A histidine flanked by leucines sits in a largely helical patch on the delta subunit of Helicobacter pylori F0F1 ATP synthase, the target of this 67-residue minibinder. None of these binders was made or assayed, and all structures and binding effects were computed.

Target sequence: MQDLKVIANHYTKALKNHTKGDLALLEEIIMGLKNVAEAIKLHKLNRVLAYVSLKVKKEIVFEILEKITSTKACSVLKPVMEVVLKNNRLEMLELIIQDLSFDSKKTLEAT

Starting binder: SRAEMLTFAIIQIITLPTTIRYLKKYIAEQSAQEDPDEEKLATLRGFVPQLEESLAQFQEIKAALLN

The predicted pose of the binder on its target:
């Protein structure tokens, strides 16, 4: 559990660095992650993705991302999602969302 | 809010067909193998009608929210 939080924080920092002060893009990334995590829950994908190859995991999740995010946000999210899927760490999505949402709120309060 | 509920329903309507299509394809492919894992496949087959019902429910929700 502690190691997962550290790993999630690493991805949070990478995502933030890629957006480089573009708050609109960062918000789209947060919403995209929230929507993918909810789809995983409602579509029973946590069960399906456990049974299928990485190729199939990517096909499902990347097509979902393409349908719900802009091309720019999708290109930022795909590498992170591939690592999540490859390492079977779907619980990490919630931790990343929490980190990104907290950092966004902290930035607004500092302004 | 009504706008958040509509957005949520639209996202599920857009994405559920992807999951259903890939799930059906995977089930068909695994069922055709020489030694299929029948317990796993029975579980996955059970999800198909649940997901199809969810899609229909979100379509009804979207229709209700637009009227």
């Amino acid at each position: 559990m502690q190691d997962l939080k550290v790993i999630a924080n690493h991805y949070t920092k990478a995502l933030k660095n890629h957006t480089k002060g573009d708050l609109a893009l960062l918000e789209e990334i947060i919403m995209g992650l929230k929507n993918v995590a909810e789809a995983i829950k409602l579509h029973k994908l946590n069960r399906v993705l456990a049974y299928v190859s990485l190729k199939v995991k990517k096909e499902i999740v990347f097509e979902i991302l393409e349908k719900i995010t802009s091309t720019k946000a999708c290109s930022v999210l795909k590498p992170v999602m591939e690592v999540v899927l490859k390492n079977n760490r779907l619980e990490m999505l919630e931790l990343i969302i929490q980190d990104l949402s907290f950092d966004s709120k902290k930035t607004l309060e500092a302004t | 809010s009504r706008a958040e509920m509509l957005t949520f329903a639209i996202i599920q309507i857009i994405t559920l067909p992807t999951t259903i299509r890939y799930l059906k394809k995977y089930i068909a492919e695994q069922s055709a193998q020489e030694d299929p894992d029948e317990e796993k496949l029975a579980t996955l087959r059970g999800f198909v009608p649940q997901l199809e019902e969810s899609l229909a429910q979100f379509q009804e929700i979207k229709a209700a929210l637009l009227n």

That histidine, target H43, initially hydrogen-bonded to Q12, T15 and T19 on binder helix 1. The same helix covered the target's nonpolar V48, I60 and I64 and reached its charged E63 and K67, while helix 2 met target R47 and Y51. Each step applied mutations to the running best binder, beginning with this design.

Step 1 modified the binder through Q12->E + T15->S + L23->E + F47->Q, and predicted affinity fell sharply. No reliable pose emerged. Binder Q12 and T15 had bonded to target H43, while L23 and F47 had covered target V48 and R47, so greater polarity plausibly cost useful packing.

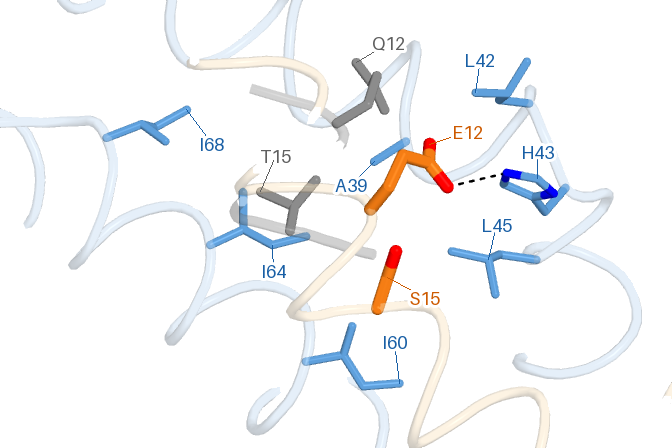
Q12->E and T15->S near target L42, H43 and I64, with old side chains gray, new ones orange and target residues blue. Throughout, dashed lines are the polar contacts of just the one model drawn; the text counts only contacts that most of the models share.

Step 2, I14->D + L16->N + T18->Y + Y26->M, severely impaired modelled binding. The binder could not be placed with confidence. Tyrosine may have crowded the space T18 had occupied against target E63 and I64, though any of the mutations could have contributed.

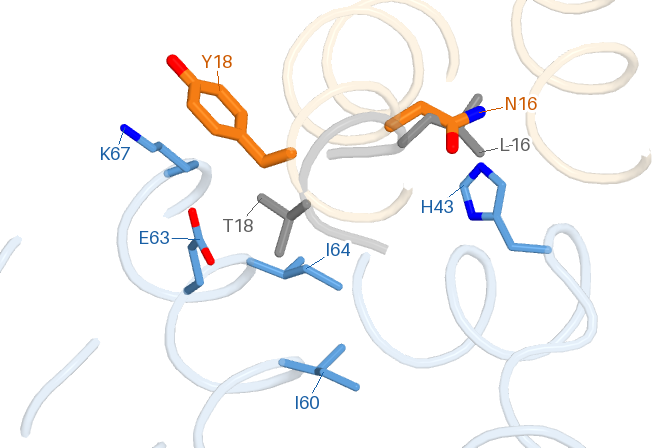
T18->Y and L16->N near target H43, E63, I64 and K67.

Step 3, R21->M + K40->H + F47->Y, seemed to hurt predicted binding badly. Binder Y47 gained a hydrogen bond to target R47, but M21 lacked the salt bridge to target E63. Target Y51 also lost its bond to binder position 40 and its packing with L44, and these losses apparently dominated.

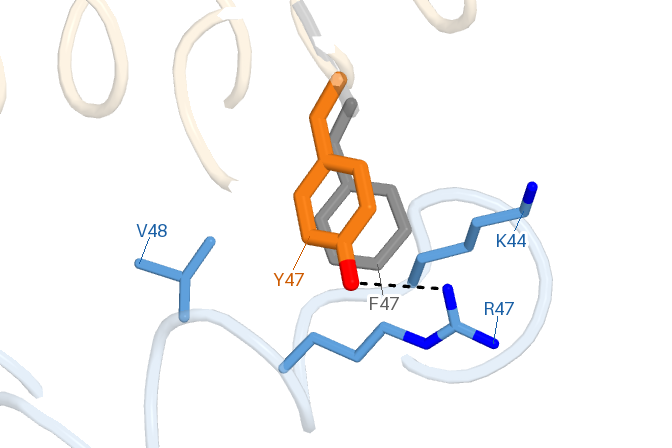
F47->Y beside target K44, R47 and V48.

For the I11->L + I14->L + Y22->W + K40->Q variant of step 4, the interface was predicted to bind worse. Binder W22 reproduced the tyrosine's contacts and L11 settled against target I68. However, L14 stopped packing against target K67 and Q40 lacked the bond to target Y51, either a possible cost.

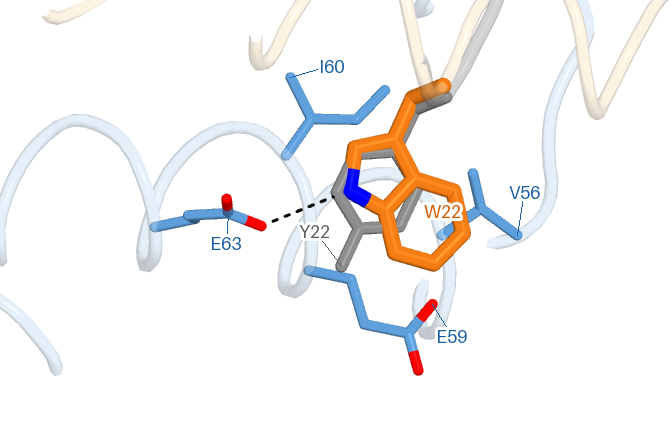
Y22->W beside target E59, I60 and E63.

Predicted affinity for step 5, I14->D + T18->G + L23->F + F47->Y, was heavily compromised. Binder F23 extended from target V48 onto K44 and L45, but G18 surrendered threonine's bonds to target E63 and K67 and its packing against I64. Glycine may also have loosened the helix.

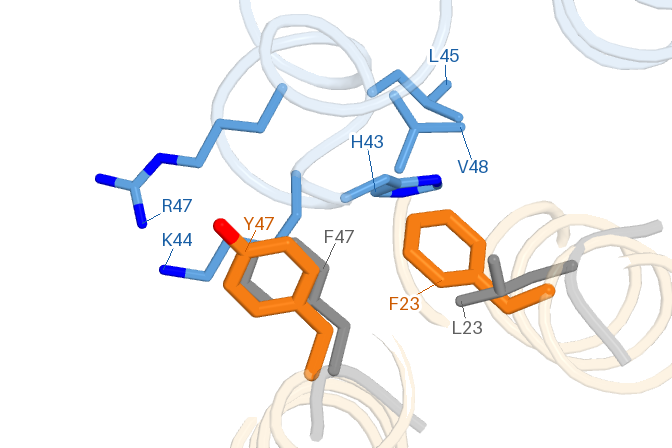
L23->F and F47->Y near target K44, L45, R47 and V48.

Step 6 introduced F8->Y + Y22->E + Y26->F, and computed affinity dropped steeply. The pose was too uncertain to interpret. Binder Y22 had lain against target E59 and bonded to E63, so a glutamate there probably faced repulsion from both acids.

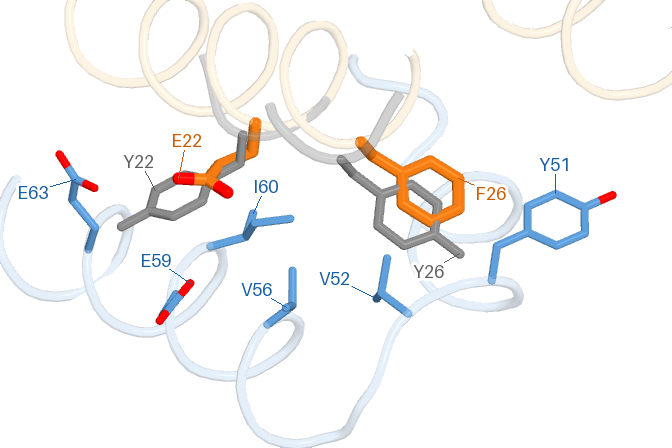
Y22->E and Y26->F near target Y51, V52, E59 and E63.

Step 7, S31->A + E39->K + L51->F, greatly weakened predicted binding. Binder positions 31 and 39 had no lasting contact before or after, and F51 added target V48 to leucine's contact with H43. Binder T19 stopped packing against that histidine, but the contacts hardly explained so large a decline.

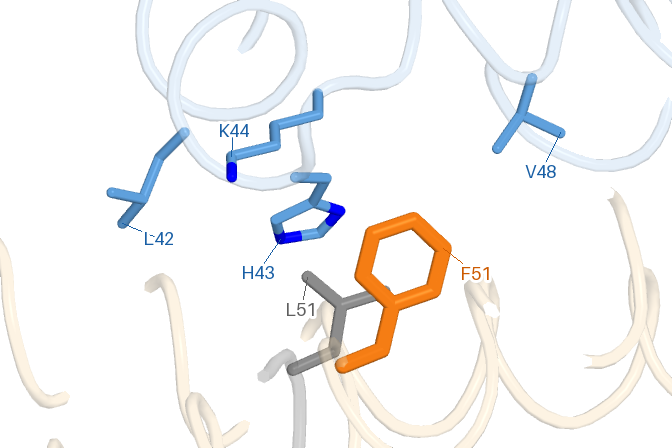
Binder L51->F beside target H43 and V48.

Step 8, I14->K + K40->E + F47->L, looked binding-neutral in the prediction and was not kept. Binder E40 exchanged target Y51 for a salt bridge with R47, which binder L47 no longer touched. K14 still rested against target K67 without the backbone bond. Gains and losses may have cancelled.

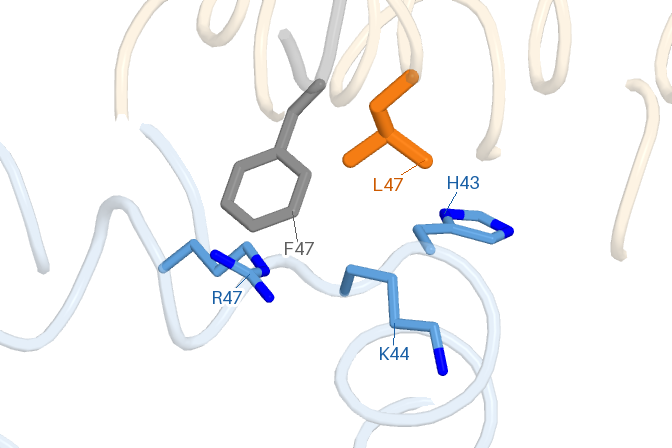
F47->L beside target H43, K44 and R47.

With T18->H + T19->L + L23->Q + Y26->F in step 9, the modelled interface bound far worse. No dependable arrangement was found. The binder's threonines had sat against target H43, L45, E63 and I64, where bulkier replacements perhaps did not fit.

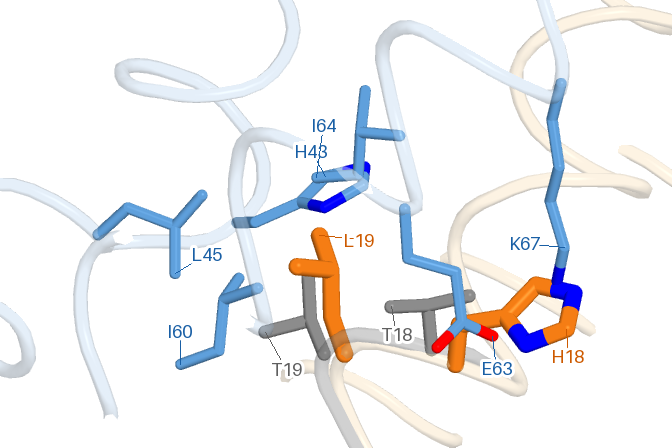
T19->L and T18->H, laid onto the earlier design's pose, near target H43, L45, E63 and I64.

Expected affinity for step 10, T15->A + T18->V + R21->K + K25->R, was improved, making this the running best. Binder V18 traded hydrogen bonds for broader packing across target I60, E63, I64 and K67, while A15 kept target I64 but lost the H43 bond. K21 preserved the salt bridge to target E63, and the previously idle position 25 formed one with E59. Nonpolar coverage and charge pairing could both have helped, but neither was isolated.

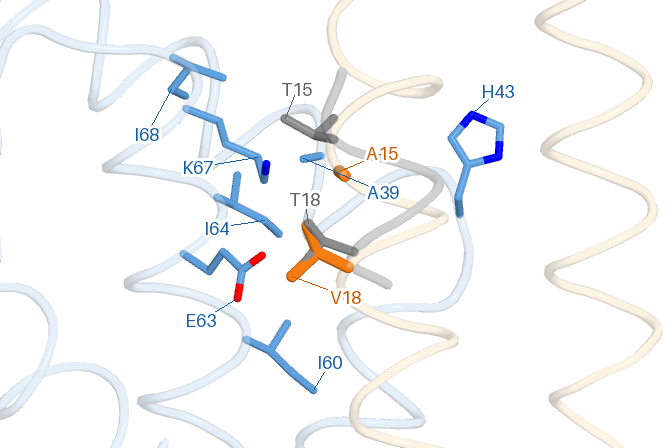
T18->V and T15->A near target H43, I60, E63, I64 and K67.

Step 11 altered that design through I13->V + Y22->H + S54->T + L66->E, and predicted affinity held steady. Binder H22 retained tyrosine's packing against target E59 and I60 and its hydrogen bond to E63, suggesting a smaller polar ring could serve. The other positions made little or no contact, and nothing was carried forward.

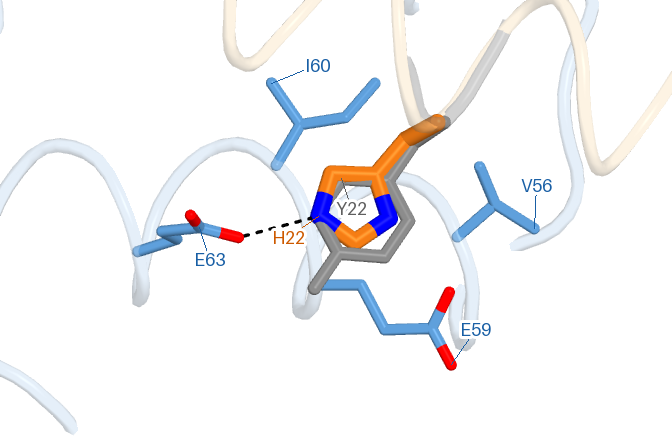
Y22->H beside target E59, I60 and E63.

Step 12, A28->G + P36->A + L51->H, impaired computed binding. Binder L51 had only grazed target H43 and V48, and H51 grazed V48 alone. The other positions lacked stable contacts, so the cause was unclear, although added backbone flexibility was a candidate.

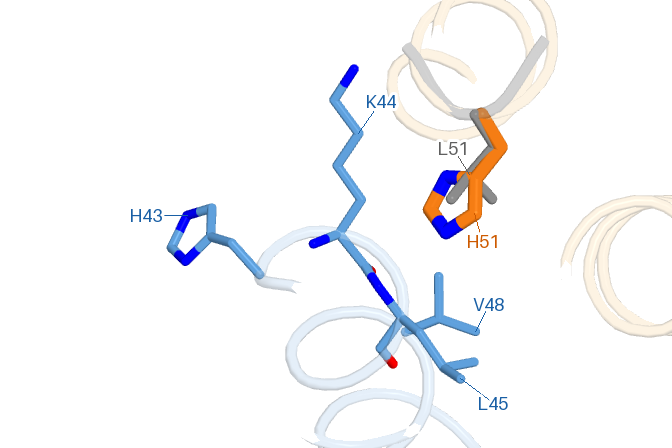
Binder L51->H near target H43, L45 and V48.

Step 13, V18->L + R25->S + Y26->F + F58->S, appeared very damaging to predicted binding. Binder F26 kept the tyrosine's packing, but L18 lost target I60, S58 left target H43, and the salt bridges to target E59 and E63 disappeared. Lost packing and lost charge pairing probably shared the blame.

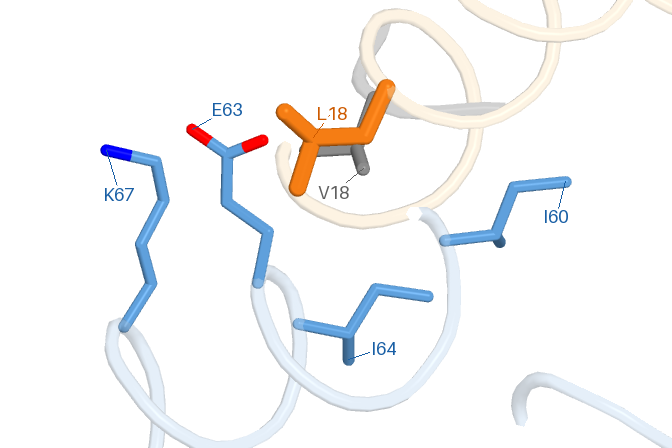
V18->L among target I60, E63, I64 and K67.

For step 14's A3->R + I13->V + P17->Q variant, the interface was predicted to bind better, and it became the running best. None of these positions touched the target consistently, before or after. Elsewhere, binder Q12 regained target L42 and Y26 bonded again to the backbone of target Y51, while some other packing lapsed. Removing a mid-helix proline may have helped helix 1 settle, but it was never changed alone.

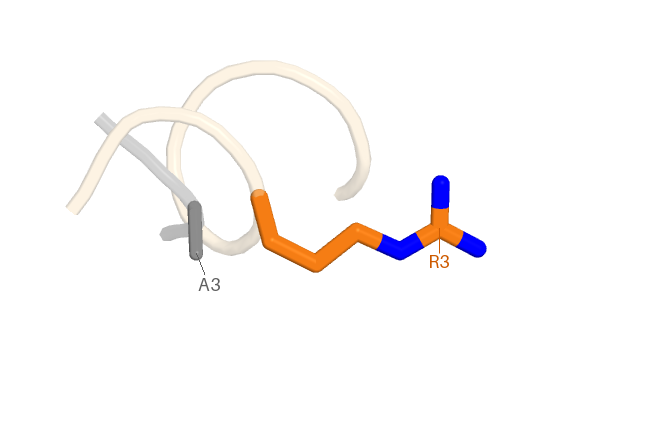
A3->R, with the old binder laid onto the new pose and no target residue near enough to draw.

Modelled affinity for step 15, R25->K + P49->A + Q50->G + S54->T, was essentially unaltered, and the running best stood. Binder K25 merely brushed target E59 where arginine had made a salt bridge, and G50 lost the hydrogen bond to target R47. The contacts did not explain why this was tolerated.

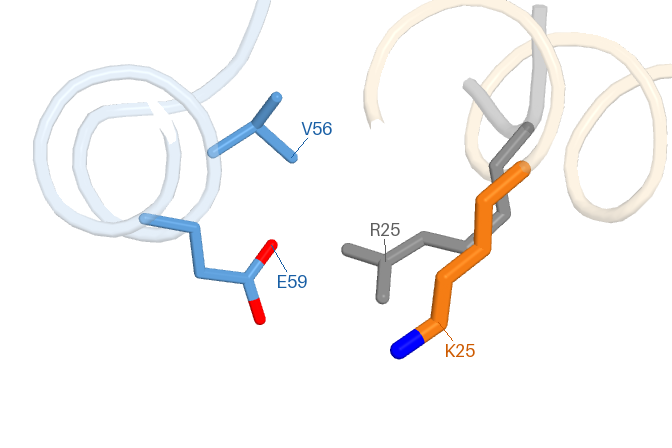
R25->K beside target V56 and E59.

Step 16 brought in L16->N + Y22->H + F47->L, and predicted affinity fell. Binder H22 and L47 kept most of the earlier contacts, but N16 withdrew from target H43, and hydrogen bonds to target R47 and Y51 lapsed. Since the other mutations had each appeared in neutral variants, losing L16 was the likeliest cause.

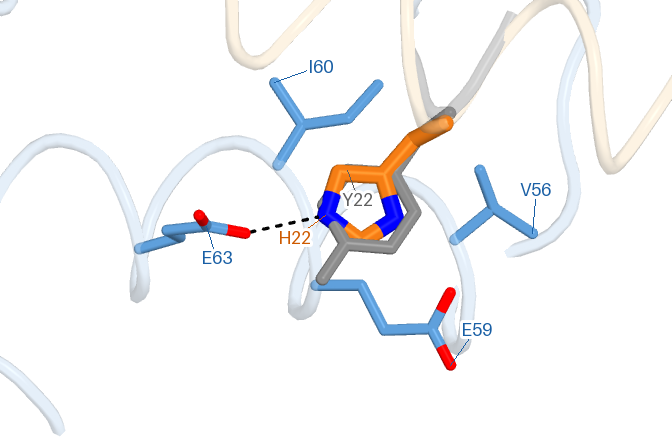
Y22->H near target V56, E59, I60 and E63.

Step 17, A15->V + Y22->H + E34->A, scarcely moved computed binding and was not adopted. Binder V15 added target A39 to alanine's contact with I64, H22 again bonded to target E63, and position 34 stayed off the interface. Packing lost by binder F8 and T19 may have offset any gain.

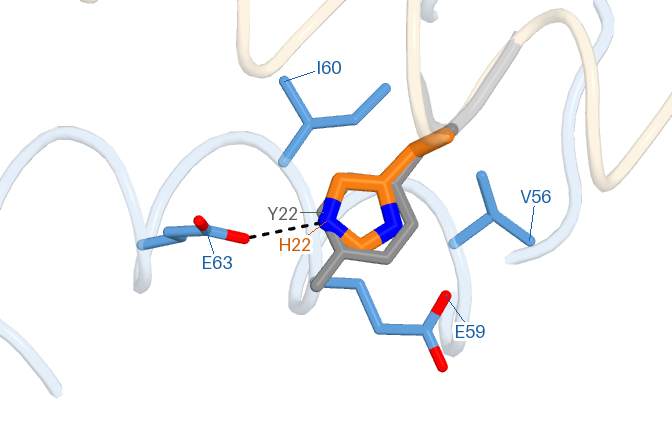
Y22->H alongside target E59, I60 and E63.

The best design overall came from step 14 and was predicted to bind far better than the start, with a confidently modelled interface. It carried A3->R + I13->V + T15->A + P17->Q + T18->V + R21->K + K25->R.

Final binder: SRREMLTFAIIQVIALQVTIKYLKRYIAEQSAQEDPDEEKLATLRGFVPQLEESLAQFQEIKAALLN

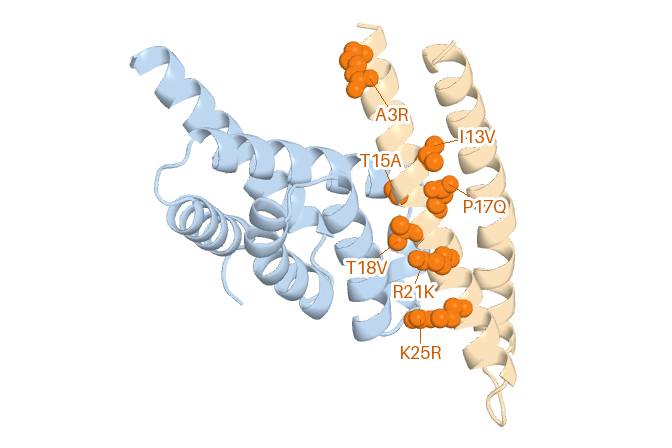
The whole final complex, with the target pale blue, the binder pale orange and side chains that differ from the start as orange spheres.

The predictions favored a proline-free helix 1 with compact nonpolar side chains at binder positions 15 and 18, covering target I60 and I64. They favored basic residues at 21 and 25 facing target E63 and E59, and a hydrogen-bonding ring, tyrosine or histidine, at 22. Around target H43, the preferred design held binder Q12, L16 and F58. Binder L23 and F47 covered target V48, while Y26 and K40 bonded to the backbone of target Y51.

Variants with glycine or bulky residues at binder position 18, glutamate at 22, polar residues at 16 or 23, or rings at 51 all had poorer predicted binding. These were the changes to avoid, though each was inferred from mutations made in groups.